A minibinder and its mutants against an OmpA-like domain

The target is an OmpA-like domain-containing protein from a Deltaproteobacteria bacterium. Its site is a stretch of strand surface flanked by helices, with nonpolar and aromatic side chains set among charged ones. The binder is a miniprotein of 71 residues.

Target sequence: MIRQGSGLAVLSLTLGVAGSMGCPSAYERTYNRETQRLETQQKEETEQERAAHAEAQKYAAVAYFDVGSAELRPASQRELDWFVKQMEPYPKAVIEVNGFADSTGGEATNQALSKERADTVANYLESKGIESSRIVTQAFSTQFPAASNESTQGRRNNRRVEVTVR

Starting binder sequence: GKFTDKDFEKLQKLMDEWLEKNADNFDEEEFKKEFMKIMKSFDAEIDPDDLQYMKASYLLRFKRIAAMRQQ

The two are predicted to dock like this:
Amino acid sequence: MIRQGSGLAVLSLTLGVAGSMGCPSAYERTYNRETQRLETQQKEETEQERAAHAEAQKYAAVAYFDVGSAELRPASQRELDWFVKQMEPYPKAVIEVNGFADSTGGEATNQALSKERADTVANYLESKGIESSRIVTQAFSTQFPAASNESTQGRRNNRRVEVTVR
Amino acid sequence: GKFTDKDFEKLQKLMDEWLEKNADNFDEEEFKKEFMKIMKSFDAEIDPDDLQYMKASYLLRFKRIAAMRQQ
Repeated sequence: MIRQGSGLAVLSLTLGVAGSMGCPSAYERTYNRETQRLETQQKEETEQERAAHAEAQKYAAVAYFDVGSAELRPASQRELDWFVKQMEPYPKAVIEVNGFADSTGGEATNQALSKERADTVANYLESKGIESSRIVTQAFSTQFPAASNESTQGRRNNRRVEVTVR
Repeated sequence: GKFTDKDFEKLQKLMDEWLEKNADNFDEEEFKKEFMKIMKSFDAEIDPDDLQYMKASYLLRFKRIAAMRQQ
């Protein structure tokens, strides 16, 4: 059976099977090379996106507010203008706009005020060219104070909107 | 006189230069000294509240950058 009527046919079949197992055909080598090239290109593009995202995350801005106010101070507008300019190279960056209040007043008032502050900053960023689809607003009321609410200066530091890159 | 947009641009450049030298060993007290030194160099009138807010904003950004370098 093994050697008899299959001498050349067994050799041809065996070489065909051995060629399939050990040495890829010219077609397979071309296909494998092209597939590897495409995977390498995709990895490089993903690494470039991660690097741009990490660079964008270095930028942040903060707007500060007087008691009971959601009006932007001139110094805050200046900082937000600077932030918008820094985002020009990063058109895919998602921008978080997080509003806060100090501990004075009731919870409902502080929630509404922190939301109004966040909305004011988000609207300002939009007016300066940031697409609304890139802006995520959140209102945190008195949560996550930046400083002690027991001092006048601490409460000033808590009346804020933080602008960061997600 | 007053603190101008040109002064602000110069401030941003000087603070960024300081950060490049100091981010790997960020020290908040050295940051505060440098910020006040640079602000004094402008010989400009600025609202004390705005001065404090500007300092707080730079501190937040620089602490974020320093933390990212330690990852």

At the start, binder helix 3 lies across target strand residues V62, Y64, E162 and T164, while helix 1 meets the target helix bearing R78, E79 and W82. All structures and binding effects described here are computed, and none is measured. Each mutant is made from, and compared with, the best design so far, called the parent sequence.

The sequence containing R64E is predicted to bind the target far more loosely. In the parent sequence, R64 of helix 3 rests on target T164 and hydrogen bonds to the backbone of target Q57 and V165. Glutamate cannot donate such bonds and also reverses the charge, which may be why the mutant has no reliable placement on the target. R64 is kept.

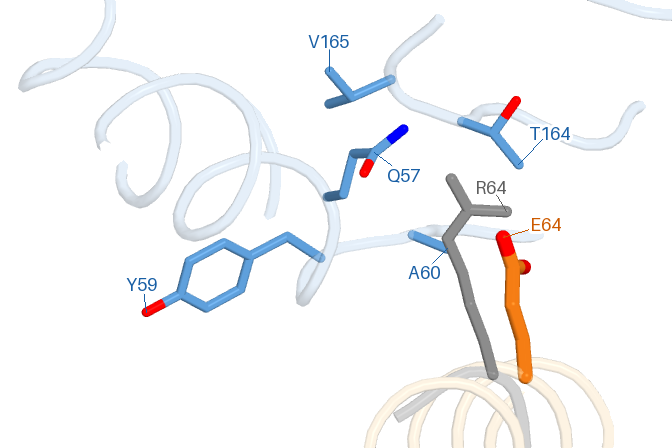
R64E beside target Q57, T164 and V165, with the old side chain gray, the new one orange and the target's residues blue. These views use one predicted model apiece and draw its polar contacts as dashes; the description keeps to bonds found in a majority of the models.

Under R61Q, the interface is expected to become much weaker. Binder R61, a turn earlier on helix 3, lies against target Y59 and W82, and with glutamine no convincing complex emerges. Aromatic rings pair well with the flat, charged end of arginine, and a shorter, neutral amide is probably a poor substitute.

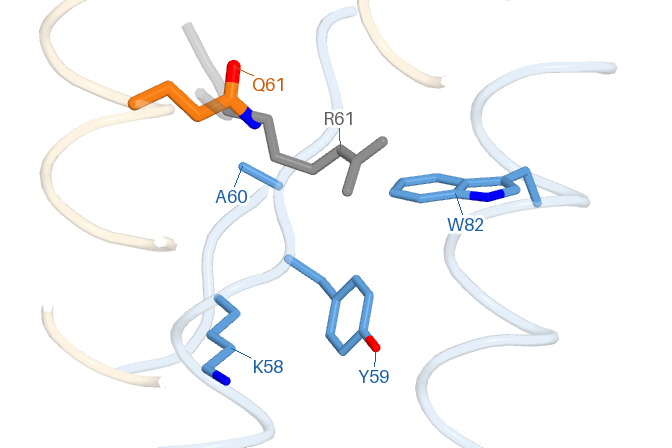
R61Q with target K58, Y59, A60 and W82.

In the S57W mutant, predicted recognition of the target is poorer than in the parent sequence. The serine, midway along helix 3, hydrogen bonds to target E79. Tryptophan bonds instead to the backbone of target V62 and spreads over V62, Y64, A75, S76 and E79. Binder R61 gains a salt bridge to target E79 but leaves Y59, while binder F8 and L60 lose target W82 and E162, respectively. The large ring seems to make its contacts at its neighbors' expense, and serine stays.

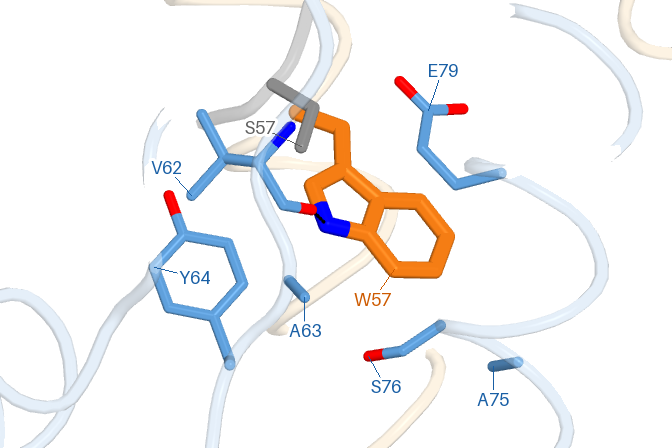
S57W among target V62, Y64, A75, S76 and E79.

The predicted consequence of F8R with Q12V is greatly strengthened binding. On helix 1, F8 lies against target R78, E79 and W82; arginine keeps the contact with W82 and forms a salt bridge with E79. Binder position 12 touches target W82 before and after. The binder also shifts: its D47 and D50 trade target R73 for R78, its D5 pairs with target K85, and its D49 releases target R156. Arginine plausibly suits a spot where an acid adjoins an aromatic ring, although this mutant alone cannot divide the credit. Both mutations enter the parent sequence.

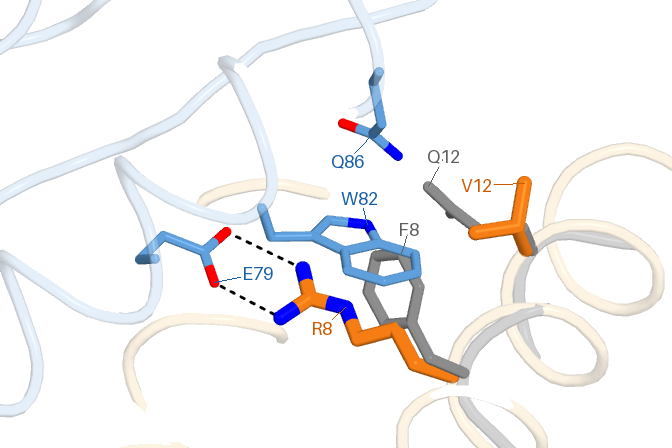
F8R and Q12V with target E79, W82 and Q86, the old binder laid onto the new pose.

The sequence containing R8H is modelled as binding much more loosely. Histidine touches target R78, giving up both E79 and W82, and the binder's D47, D49 and D50 return to their starting partners. Since V12 is still present, the shifted arrangement appears to depend on position 8, where a short, mostly neutral ring cannot replace a long cation. R8 is retained.

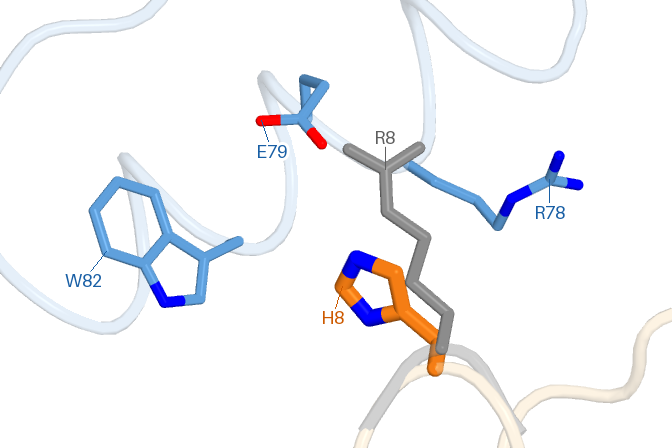
R8H near target R78, E79 and W82, the old binder laid onto the new pose.

Under R8K and R64V together, the computed interface becomes weaker. Lysine still lies on target W82 but, despite its charge, makes no salt bridge with E79. Valine only grazes target Q57 and T164 and loses the backbone hydrogen bond to V165. Binder Y53 also loses its contacts with target S76 and E79. Either mutation could account for the decline, and neither is kept.

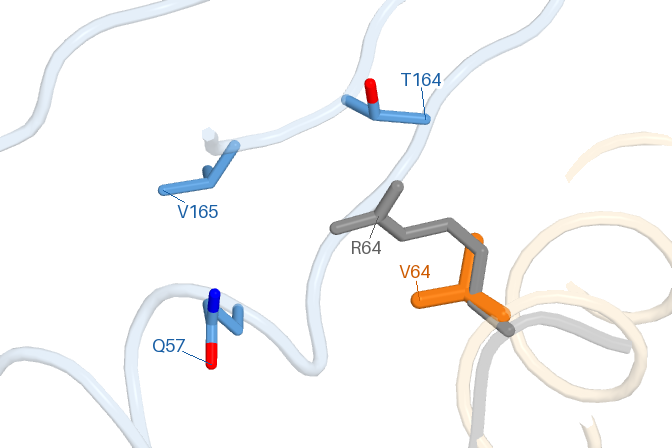
R64V with target Q57, T164 and V165.

In the L60G mutant, recognition is predicted to be far poorer. The leucine of helix 3 covers target A60, V62, E162 and T164, whereas glycine merely brushes A146, R160 and E162. The binder moves, bringing helix 1 against target K58 and Y59 and breaking its salt bridges to R78 and K85. The likely cause is lost nonpolar packing on the strands, perhaps compounded by glycine's tendency to loosen a helix.

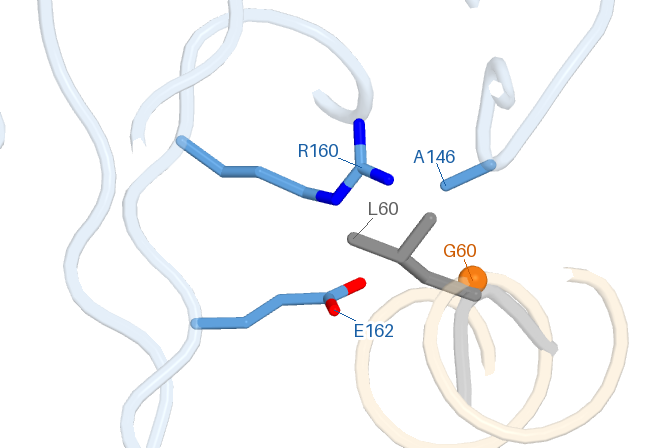
L60G with target A146, R160 and E162, the old binder laid onto the new pose.

The expected consequence of V12M is essentially preserved binding. Valine touches target W82, and the longer methionine reaches target Y59 instead. One contact with an aromatic ring replaces another, apparently at similar value, so the parent sequence keeps V12.

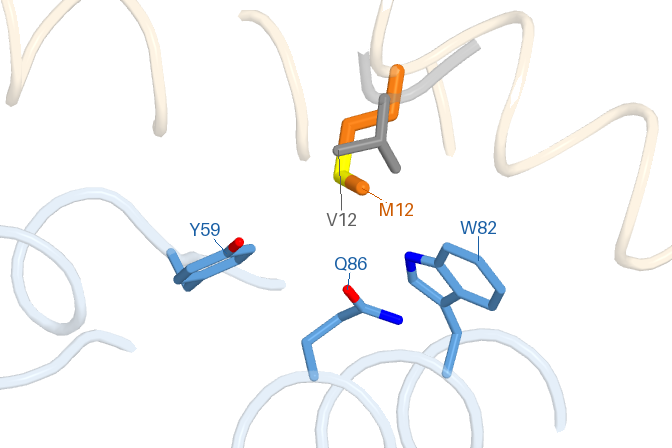
V12M beside target Y59, W82 and Q86.

The sequence containing E20A is predicted to bind about as tightly as the parent sequence. This helix 1 glutamate has only a glancing contact with target K58, and alanine has no lasting contact at all. There seems to be little to lose here, and the mutation is not carried forward.

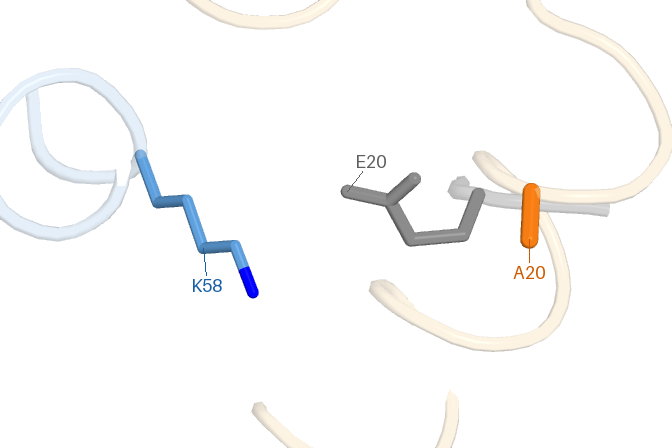
E20A and target K58.

Under L60E and R61V, the interface is expected to become far weaker. In the parent sequence, L60 sits on the target strands, while R61 now lies along target K58 and Y59 and hydrogen bonds to the K58 backbone. The mutant cannot be placed with any certainty. Glutamate would bring a negative charge onto nonpolar surface beside target E162, and valine would remove a hydrogen bond donor, but their separate costs are unknown.

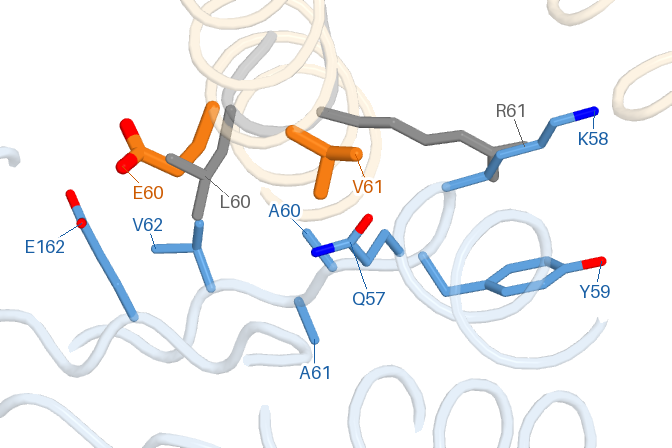
L60E and R61V laid onto the parent sequence's pose, with target K58, Y59, A60, V62 and E162.

In the R61E mutant, modelled recognition is much poorer. The arginine's hold on target K58 and Y59 gives way to a complex with no well-defined arrangement. An acid might seem a good partner for that lysine, but the hydrogen bond is to its backbone, where a carbonyl needs a donor. Together with R61Q, this suggests that arginine's reach and charge matter here.

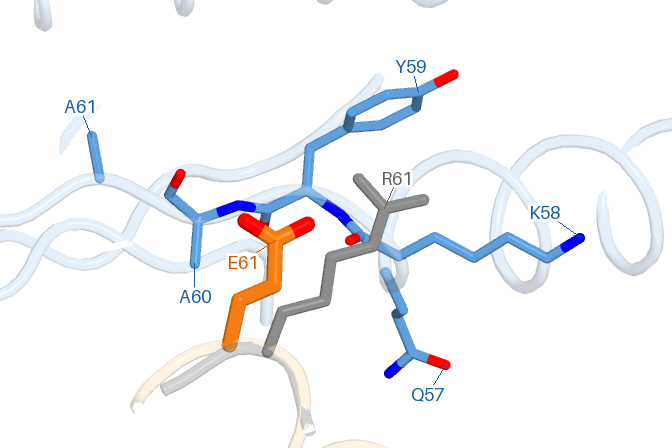
R61E laid onto the parent sequence's pose, with target Q57, K58, Y59 and A60.

The computed consequence of Y53V is strengthened binding. The tyrosine, early in helix 3, contacts target Y64, A75, S76 and E79 and hydrogen bonds to R73 and S76. Valine keeps the contacts with target Y64, A75 and E79 and makes neither bond. The contacts alone do not explain the gain, though a compact nonpolar group may let the helix settle more comfortably. V53 joins the parent sequence.

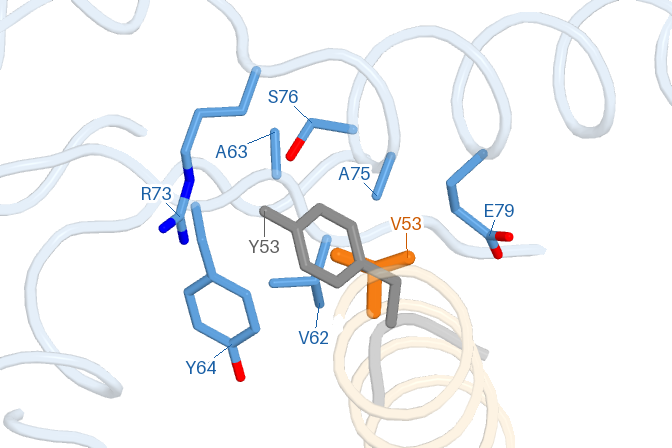
Y53V among target Y64, R73, A75, S76 and E79.

The sequence containing Q52E is expected to bind with roughly unchanged tightness. The glutamine of helix 3 leans on target Y64, and glutamate hardly reaches it. That contact appears to contribute little, and Q52 remains.

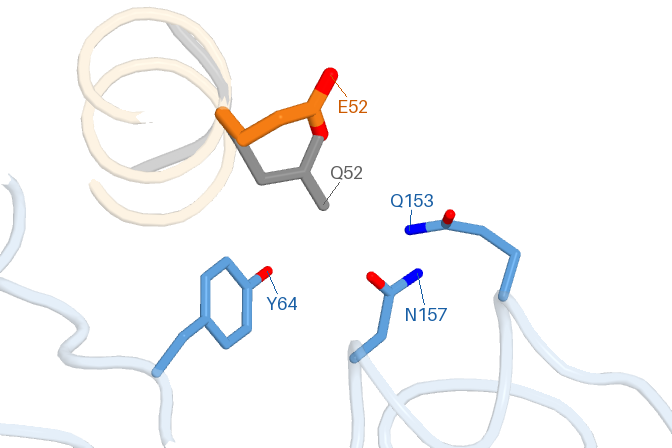
Q52E with target Y64, Q153 and N157.

Under E9W, the interface is predicted to become stronger. The helix 1 glutamate only skims target W82, while tryptophan packs against it, probably giving the ring a better nonpolar partner. Elsewhere, binder E20 gains a salt bridge with target K58, and binder R61 moves its packing from target K58 to A60. Binder D5 loses its bridge to target K85, and binder R64 loses a backbone bond to target Q57. W9 is adopted into the parent sequence.

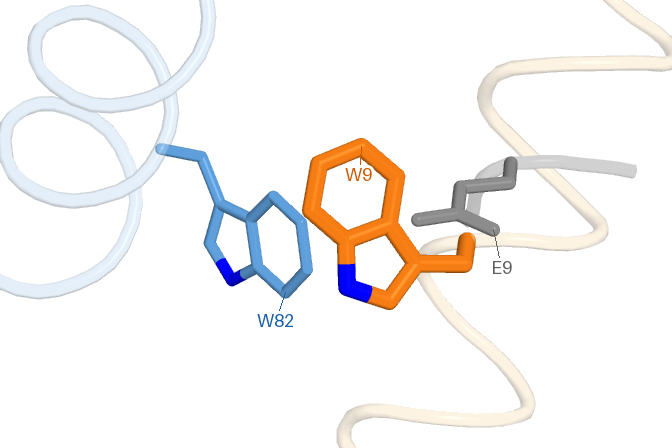
E9W and target W82.

In the M54F mutant, computed recognition is about equal to that of the parent sequence. Methionine and phenylalanine each make only marginal contact with target E79 from helix 3. The added ring apparently has little to rest on, and M54 stays.

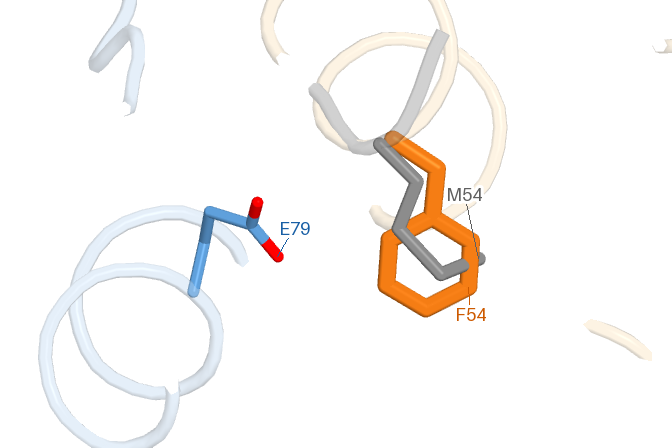
M54F and target E79.

The predicted consequence of Q52Y with A56I is more or less preserved binding. Tyrosine keeps target Y64, reaches R156 and hydrogen bonds to N157, while binder D49 gains bonds to target Y64 and R156. A turn along helix 3, alanine touches target V62 and Y64, but isoleucine touches only V62. The mutations may offset each other, or the new contacts may be worth little. Neither is carried forward.

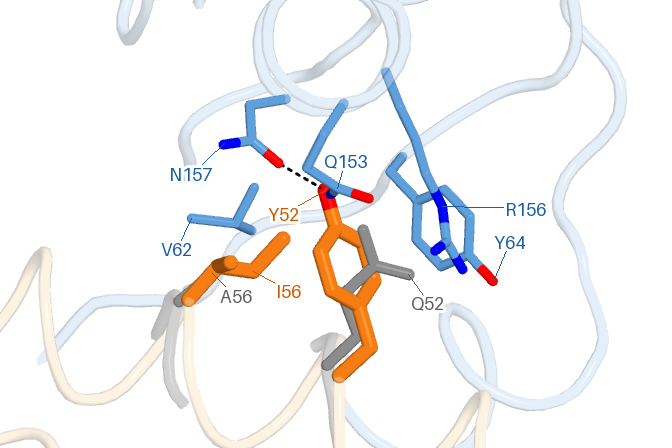
Q52Y and A56I with target V62, Y64, R156 and N157.

The sequence containing V12L and V53R is predicted to bind far more loosely. In the parent sequence, V12 now scarcely meets target Q86, while V53 fits against target Y64, A75 and E79. No dependable binding arrangement is found for the mutant. Arginine is the likelier cause, since it would put bulk and positive charge near target R73 and R78, and position 12 accepts methionine in an earlier mutant. A contribution from leucine cannot be excluded.

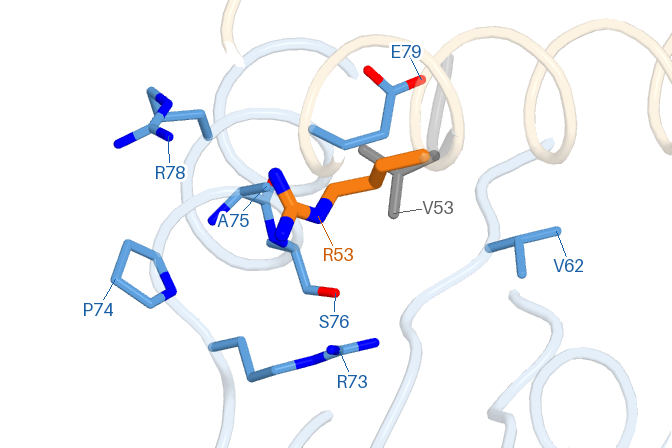
V53R laid onto the parent sequence's pose, with target R73, A75, S76, R78 and E79.

Under V53L and L60M, the modelled interface becomes weaker. Leucine adds target V62, A63 and S76 to the contacts of valine, and methionine meets the same target A60, V62 and E162 as L60. Binder R64 regains the target Q57 backbone, but binder D50, S57 and R61 lose their packing on target A75, E79 and A60, respectively. Extra bulk at position 53 may lift the helix, which would agree with Y53V, although the methionine is not tested alone. Both mutations are set aside.

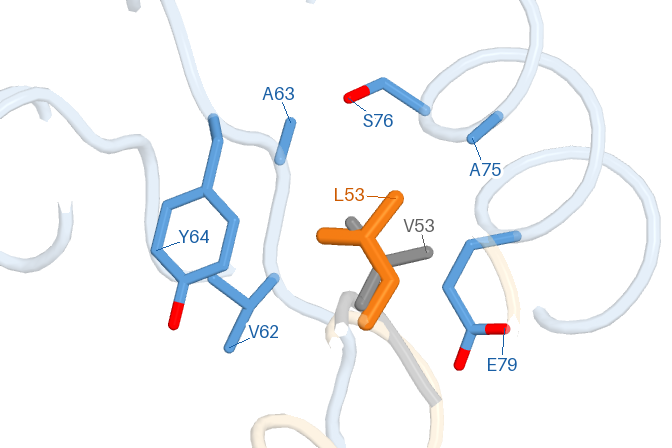
V53L among target V62, A63, Y64, A75, S76 and E79.

The best design overall carries F8R, E9W, Q12V and Y53V. It is predicted to bind far better than the start, and its interface is modelled with confidence.

Final binder sequence: GKFTDKDRWKLVKLMDEWLEKNADNFDEEEFKKEFMKIMKSFDAEIDPDDLQVMKASYLLRFKRIAAMRQQ

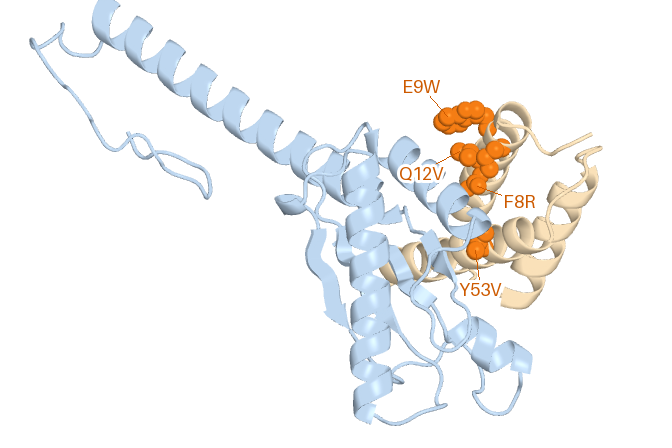
The final complex, with the target pale blue, the binder pale orange and the side chains that differ from the start as orange spheres.

The predictions favor a binder whose helix 3 sets leucine at position 60 on the target strands and offers arginines at 61 and 64 to the backbone of target K58 and V165. Near target A75 and E79 they favor compact side chains, with valine at binder position 53 and a hydrogen-bonding serine at 57. On helix 1 they favor arginine at 8, spanning target E79 and W82, and tryptophan at 9 against the same ring, in an arrangement that pairs binder D47 and D50 with target R78. Binder positions 12, 20, 52 and 54 tolerate the single mutations tried. The changes to avoid are shorter or acidic replacements for the three arginines, loss of the nonpolar side chain at 60, and added bulk at 53 or 57, even when the larger residue touches more of the target.